Engineer: The target is a UPF0225 protein from Oceanospirillaceae: MIKAQPLSNIPKSSEPCPCGSNKAYSLCCAPYINGTKPATTAKALMKSRYTAYFIKDEHYLFNTWHPSSRPARLDLAKDQTQWQQLKILNTKRGKVTDKKGWVSFAAFYLDEQGNPGVLKEESMFVREAGCWLYHSGTFID

The starting design is a 71-residue minibinder: DREALEAFIAYVNMKLAELMAAATSEVEIKKLNMLIEAVNASPEHFADDYGNEKEFDEFLKQHKEDVKAEQ

Predicted complex (target, then binder):
Amino acid sequence: MIKAQPLSNIPKSSEPCPCGSNKAYSLCCAPYINGTKPATTAKALMKSRYTAYFIKDEHYLFNTWHPSSRPARLDLAKDQTQWQQLKILNTKRGKVTDKKGWVSFAAFYLDEQGNPGVLKEESMFVREAGCWLYHSGTFID
Amino acid sequence: DREALEAFIAYVNMKLAELMAAATSEVEIKKLNMLIEAVNASPEHFADDYGNEKEFDEFLKQHKEDVKAEQ
């Protein structure tokens, strides 16, 4: 039986955040993921969720997923995707005073064989009880 | 860098103070308090999310329309 691998992708506090902000991880997505600060915009939440996929933090992903659309499981331990880069393409609404927001992005990856790929999505977010949650996405070309 | 960030945040604070001084609806006052809390909590993240003065002005135009629609 293969034990879940250690989360070797977790950046050290001073290393660049995987989200591509060029800020240290400890000053960018880490406070969101470790729960010391809420993401106050859809863009911040989307970038922190990308980072959670990168480090395979299922707990953060489930807790930031709207219950009506959340999958039963993610099984990130079996995910062979090697996330490489995130580019934000556009945002619509999703600021601290909005109730909905949309973030379009391209997430570049290498598959199990090392072949490059890109996931493009427009993700919709909702703010409920003061908290931003990922709701659903539509793939884009 | 630091100087550009501080100038943007000063601009934001000035605009929010102007709007708060003129605000009469509870809808707008609540929204302005949320913005004030956000910029105070982390000026750096606020700037990442709201951009520059031009982008913030465009956000404020939308804010005014939203307040009218929600009253």

Where do they meet?

Analyst: Mostly along the target's loops. On binder helix 2, K31, M34, L35 and A38 cover target V96 and T97. On helix 3, D48 forms a salt bridge with target K23, D49 hydrogen-bonds to target T41, and Y50 lies against target K95 while bonding to the V96 backbone. On helix 4, F59 also meets target K95, while Q62 and D66 engage target R93.

The structures are computed, and every gain or loss reflects a predicted interface rather than a measured affinity.

Engineer: The first step changes the binder by Y to F at position 50, F to L at 59 and Q to E at 62. What happens?

Analyst: A large predicted loss, with no reliable placement on the target. F50 lacks the hydroxyl that can bond to the target V96 backbone, L59 offers target K95 less surface, and E62 adds a charge beside target R93. Their effects cannot be separated, and the start remains the working design.

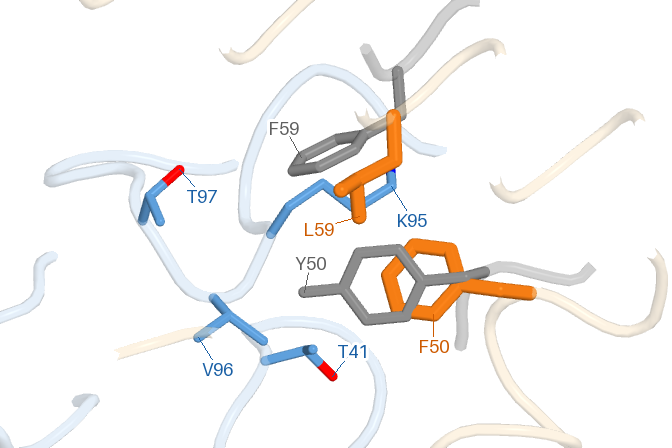
Y to F at position 50 and F to L at 59 near target K95, V96 and T97, with old side chains gray, new ones orange and target residues blue. Throughout, dashed lines are the polar contacts of just the one model drawn; a bond that most other predictions lack is treated as absent in the text.

Engineer: What about L to E at position 35, D to R at 49 and D to L at 66?

Analyst: The predicted loss is large, and the pose becomes uncertain. A charge replaces the leucine against target V96 and T97, and the aspartates that pair with target T41 and R93 both go. Any of these could be costly.

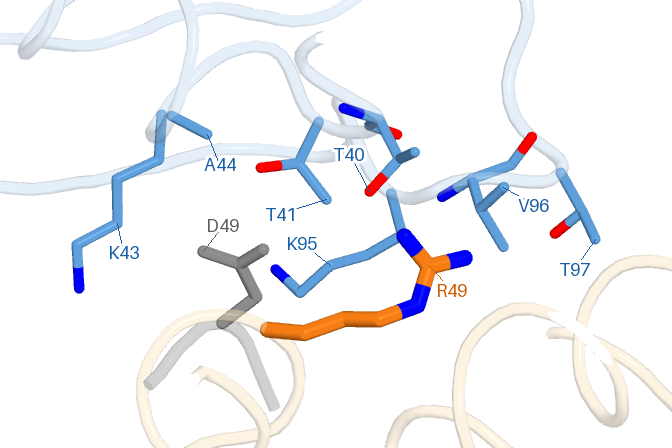
D to R at position 49, overlaid on the earlier pose near target T40, T41 and K43.

Engineer: And E to R at position 44 with Q to V at 62?

Analyst: That gives a large predicted loss. Binder E44, on helix 3, only grazes target K23, but arginine there might repel the lysine. Valine may be too short to reach target R93 as Q62 does. Without a dependable pose, both ideas are inferences.

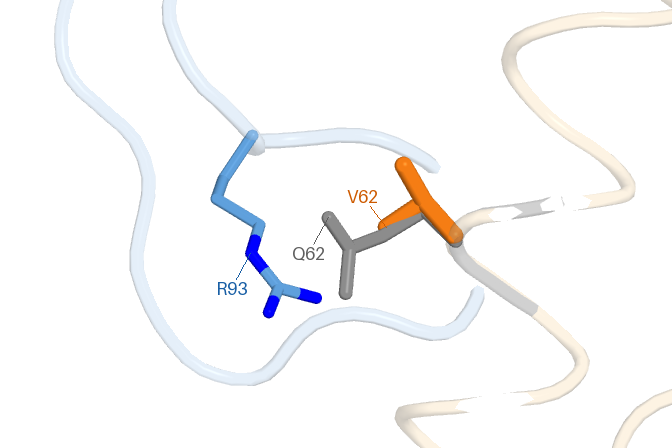
Q to V at position 62, overlaid on the earlier pose beside target R93.

Engineer: How does M to R at position 34 fare alone?

Analyst: It brings a large predicted loss and no convincing complex. Methionine lays a flexible, nonpolar chain against target V96 and T97. Arginine's charged end is probably hard to accommodate on that small patch.

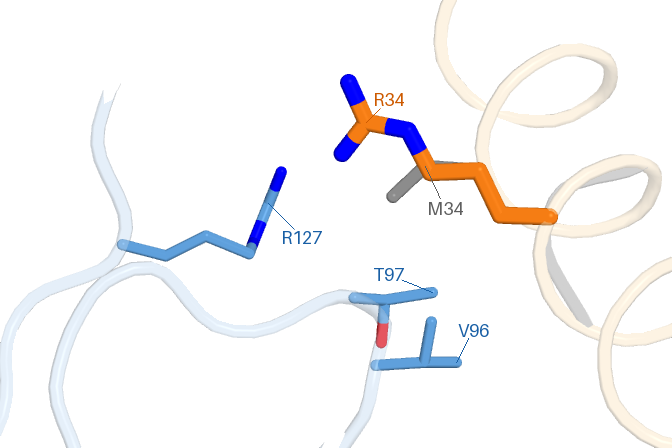
M to R at position 34, overlaid on the earlier pose near target V96, T97 and R127.

Engineer: Take L to N at position 35 with H to V at 45.

Analyst: A large loss is predicted, leaving the new contacts unknown. Polar asparagine seems a poor replacement for leucine against target V96 and T97. Binder H45, on helix 3, only brushes target K23, L27, C28 and Y32, though valine there could still contribute.

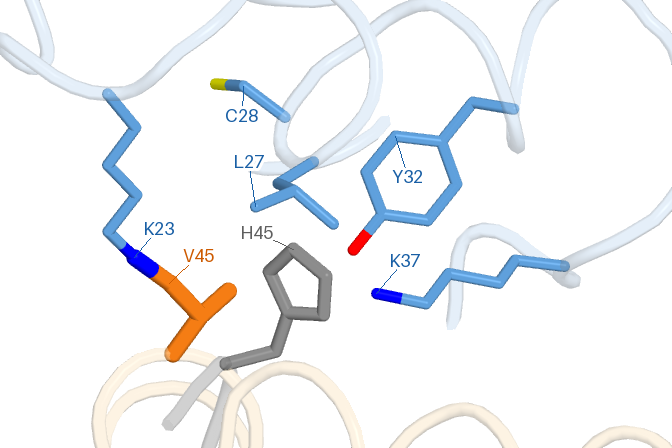
H to V at position 45, with target K23, L27, C28, Y32 and K37.

Engineer: What does D to L at position 49 do?

Analyst: This one substitution is enough for a large predicted loss. Aspartate sits against target T41 and hydrogen-bonds to it. Leucine branches similarly but has no side-chain oxygen to accept that bond, which may be why the binder no longer settles in a clear position.

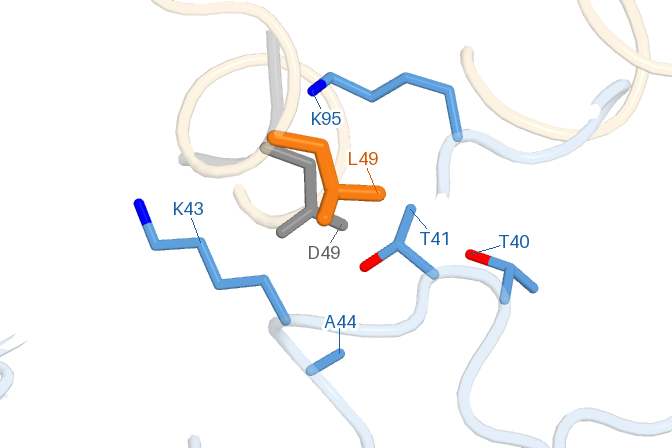
D to L at position 49, overlaid on the earlier pose near target T40, T41 and K43.

Engineer: And L to W at position 35?

Analyst: The result is a large predicted loss, with the docking in doubt. Tryptophan is hydrophobic too, but its rigid double ring may not fit where leucine meets target V96 and T97.

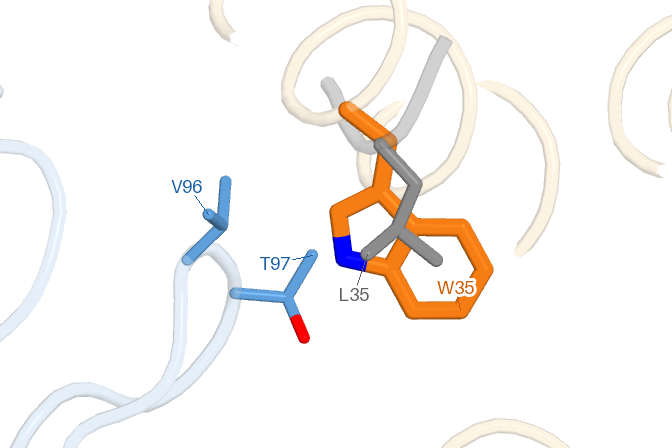
L to W at position 35, beside target V96 and T97.

Engineer: What comes of E to K at position 18, H to E at 45 and F to Y at 59?

Analyst: Essentially no predicted change, so the working design stays. E45 makes a salt bridge with target K37, and Y59 keeps its contact with target K95 while adding a hydrogen bond to T97. Binder D49 gains a salt bridge with target K43 but gives up its bond to T41, and binder D48 loses its bridge to target K23. These exchanges may cancel. Position 18, on helix 1, has no lasting contact either way.

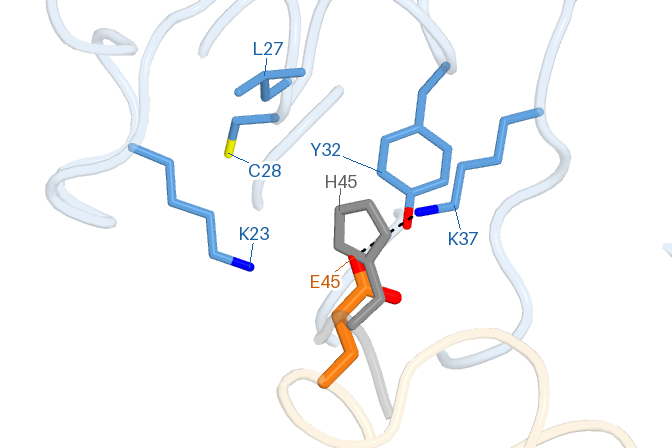
H to E at position 45, with target K23, Y32 and K37.

Engineer: Consider L to V at position 35, A to G at 38 and D to T at 66.

Analyst: Together they produce a large predicted loss and an unresolved pose. Two side chains covering target V96 shrink, glycine may loosen helix 2, and threonine cannot keep the salt bridge to target R93.

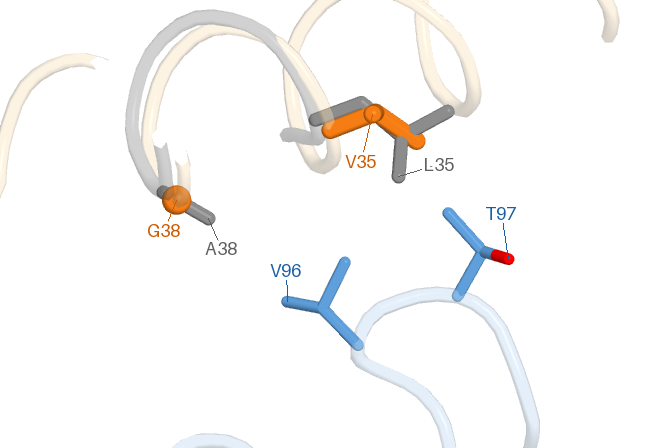
L to V at position 35 and A to G at 38, overlaid on the earlier pose by target V96 and T97.

Engineer: How about L to R at position 35, H to N at 45 and D to E at 48?

Analyst: Here the predicted loss is large. Arginine puts a charge where leucine covers target V96 and T97, and asparagine replaces a lightly engaged histidine. E48 keeps the charge that pairs with target K23 but lengthens its reach. No trustworthy structure shows which matters.

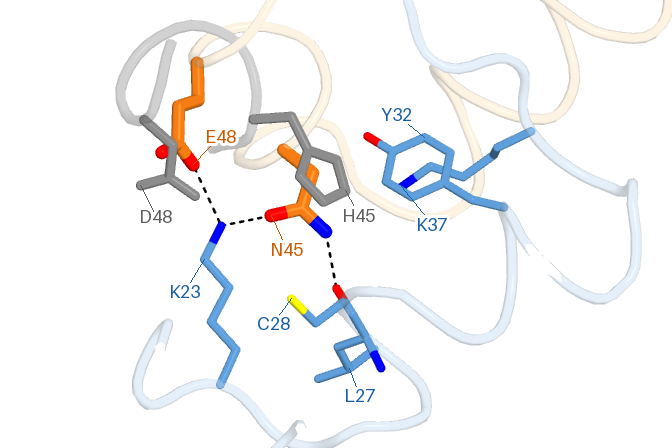
H to N at position 45 and D to E at 48, with target K23, Y32 and K37.

Engineer: Next is M to V at position 34, S to Y at 42 and F to R at 59.

Analyst: That step is a large predicted loss, with no settled arrangement. Valine has less reach toward target V96 and T97, and arginine brings a like charge to target K95. Tyrosine also adds bulk in a binder loop where serine just skims target K37.

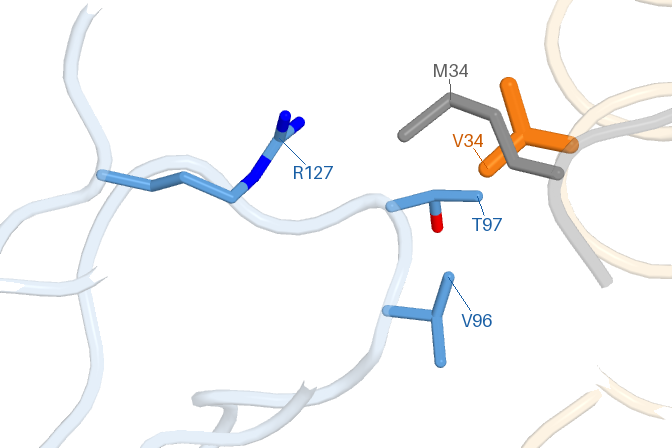
M to V at position 34, near target V96, T97 and R127.

Engineer: What follows from Q to F at position 62 and D to S at 66?

Analyst: A large predicted loss. Both original residues engage target R93, by packing and by a salt bridge. Serine removes a possible repulsion from target D98, but removes the bridge too. The new pose is unreliable, so a weakened hold on R93 is only a likely explanation.

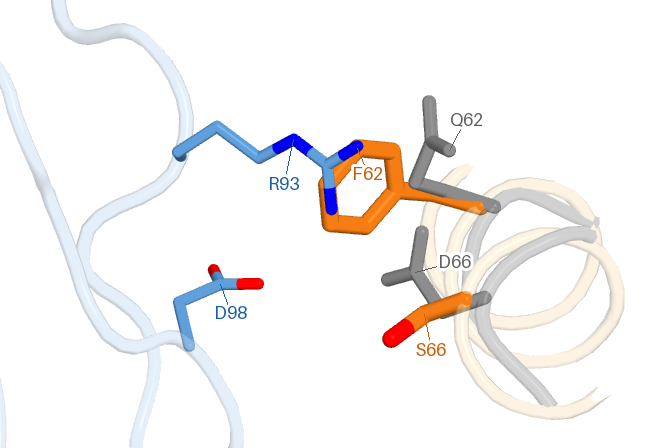
Q to F at position 62 and D to S at 66, overlaid on the earlier pose by target R93 and D98.

Engineer: And K to T at position 31, M to F at 34 and F to R at 59?

Analyst: The prediction is a large loss, without a credible pose. The side chain against target T97 shortens, a rigid ring replaces the methionine on V96 and T97, and a positive charge replaces the ring on K95. All three could disturb the same target loop.

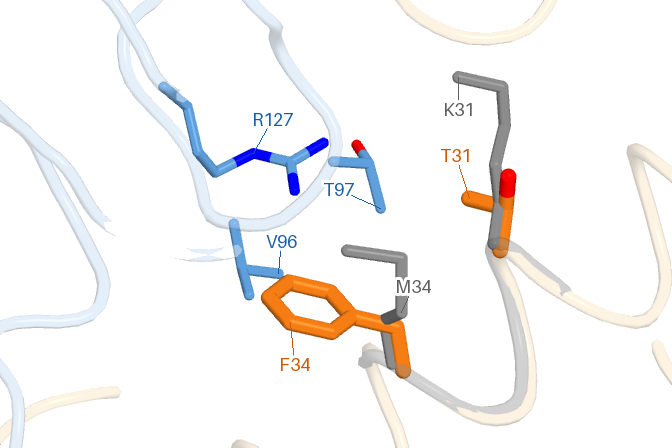
K to T at position 31 and M to F at 34, overlaid on the earlier pose near target V96 and T97.

Engineer: What about S to A at position 42 with Y to L at 50?

Analyst: They lead to a large predicted loss and uncertain placement. Leucine cannot reproduce tyrosine's ring against target K95 or its bond to the V96 backbone. That looks more serious than altering serine's faint contact with target K37, but neither substitution is isolated.

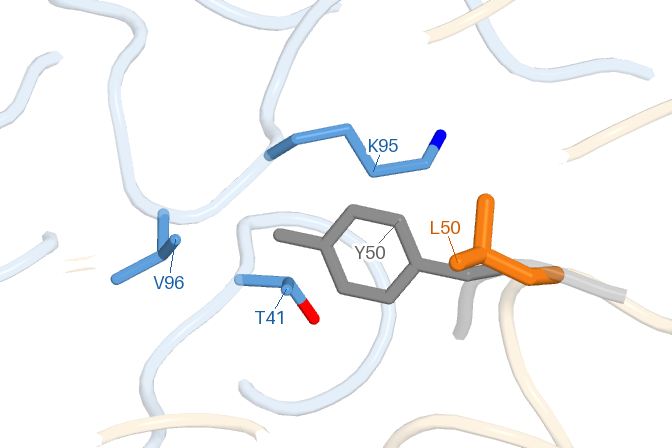
Y to L at position 50, overlaid on the earlier pose with target T41, K95 and V96.

Engineer: Take A to E at position 7 with K to E at 30.

Analyst: This is a predicted gain, and both enter the working design. Neither position, on helices 1 and 2 respectively, keeps in contact with the target before or after. The binder becomes more negative, and its Y50 now rests against target V96, but the contacts do not explain how the substitutions help.

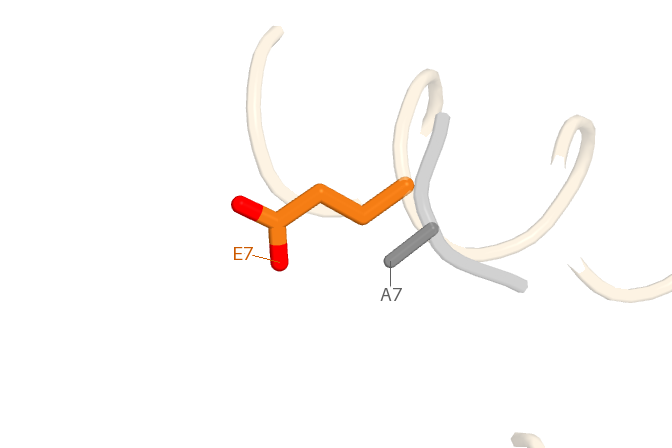
A to E at position 7, with no target residue close enough to draw.

Engineer: How do N to Q at position 13, H to Y at 45 and F to Y at 59 fare?

Analyst: They give a large predicted gain, and all three carry forward. In the working design, H45 by now lies against target Y32 and hydrogen-bonds to it and to the C28 backbone. Y45 instead bonds to the backbones of target L27 and C28 and lies against C28, Y32 and K37. Its longer ring and hydroxyl seem to suit a site offering both packing surface and backbone partners.

Y59 stays on target K95 and adds a hydrogen bond to T97, while position 13, on helix 1, remains without steady contact. Binder S42 gains a bond to target K37, and binder Y50 loses its packing on target V96. Since Y59 also appears in the neutral step, Y45 is a tempting explanation, though it is never tested alone.

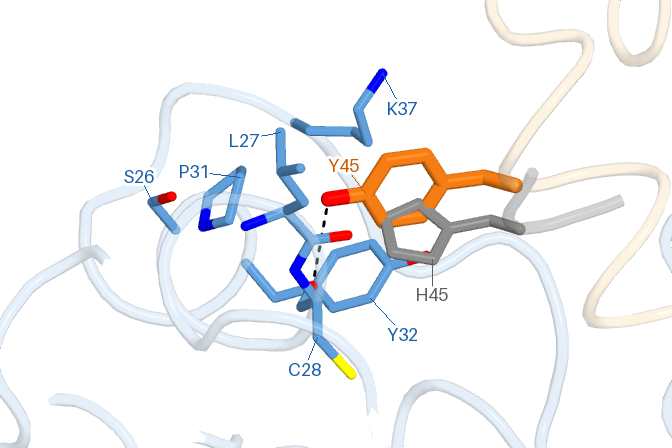
H to Y at position 45, with target L27, C28, Y32 and K37.

Engineer: Next is K to I at position 31, D to A at 49 and D to N at 66.

Analyst: A large predicted loss follows, and the pose is no longer clear. Alanine cannot keep the hydrogen bond to target T41, asparagine lacks the charge for target R93, and isoleucine reshapes the contact with target T97. The working design stands.

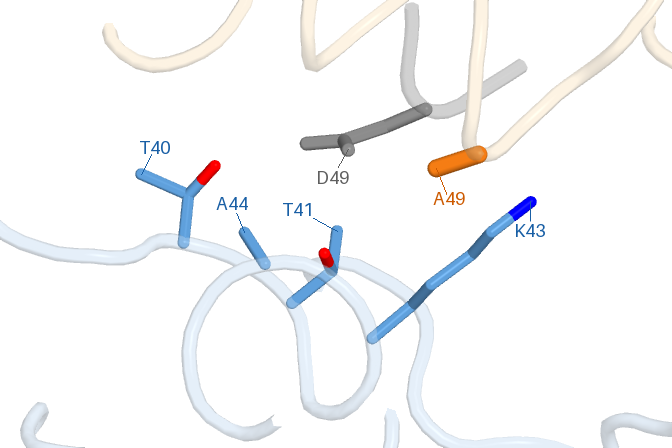
D to A at position 49, near target T40, T41, K43 and A44.

Engineer: What does L to F at position 35 do?

Analyst: It causes a large predicted loss, with no firm pose, and leucine stays. As with tryptophan, an aromatic ring appears too bulky or rigid against target V96 and T97.

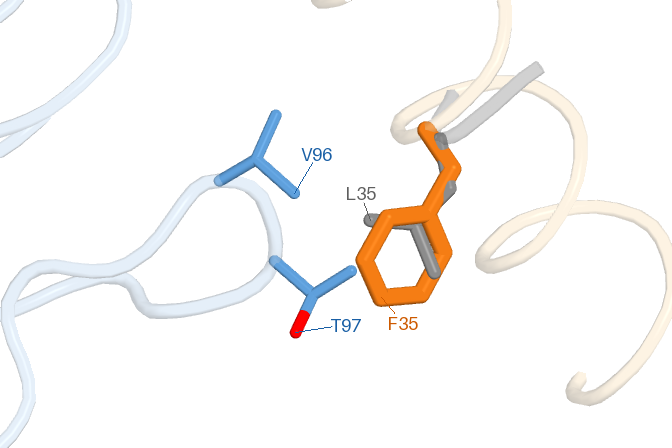
L to F at position 35, beside target V96 and T97.

Engineer: And L to I at position 35?

Analyst: That yields a predicted gain and joins the working design. Isoleucine keeps the contact with target T97 but drops the one with V96, while binder Y50 picks up packing against target T41. Isoleucine is the size of leucine and branches nearer the backbone, so its shape may let the binder seat a little differently.

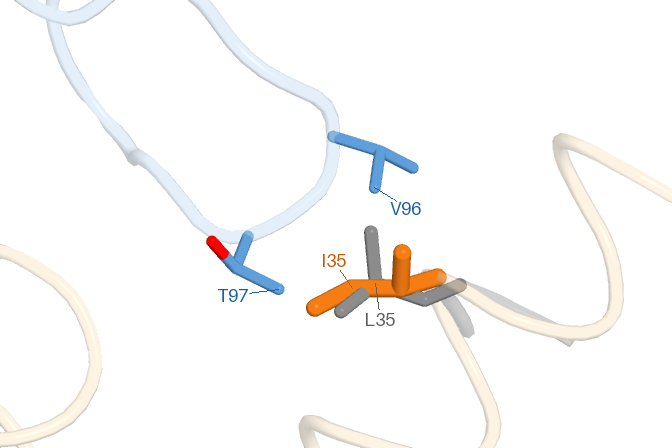
L to I at position 35, beside target V96 and T97.

Engineer: Which design is best overall?

Analyst: This one, a large predicted gain over the start, with a confidently modelled interface: DREALEEFIAYVQMKLAELMAAATSEVEIEKLNMIIEAVNASPEYFADDYGNEKEFDEYLKQHKEDVKAEQ

It carries A to E at position 7, N to Q at 13, K to E at 30, L to I at 35, H to Y at 45 and F to Y at 59.

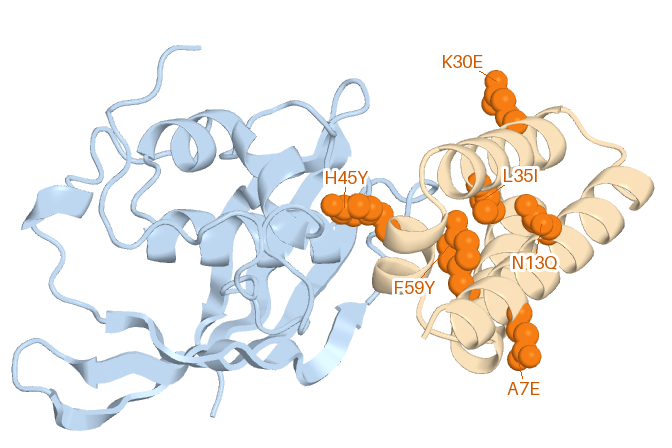
The final complex, with the target pale blue, the binder pale orange and side chains that differ from the start as orange spheres.

Engineer: So what does this target want from a binder?

Analyst: The predictions favor medium-sized nonpolar side chains over target V96 and T97: methionine at binder position 34, and isoleucine ahead of leucine at 35. They favor tyrosines that both pack and hydrogen-bond, with Y45 at target L27, C28 and Y32, and Y50 and Y59 along target K95 to T97. Around these, the best design keeps D49 for target T41, D48 for target K23, K31 for target T97, and Q62 and D66 for target R93.

The clearest things to avoid are arginine at binder position 34, aromatic rings at 35 and leucine at 49, each a large predicted loss alone. Preferences at the other positions come from combined substitutions and are less certain.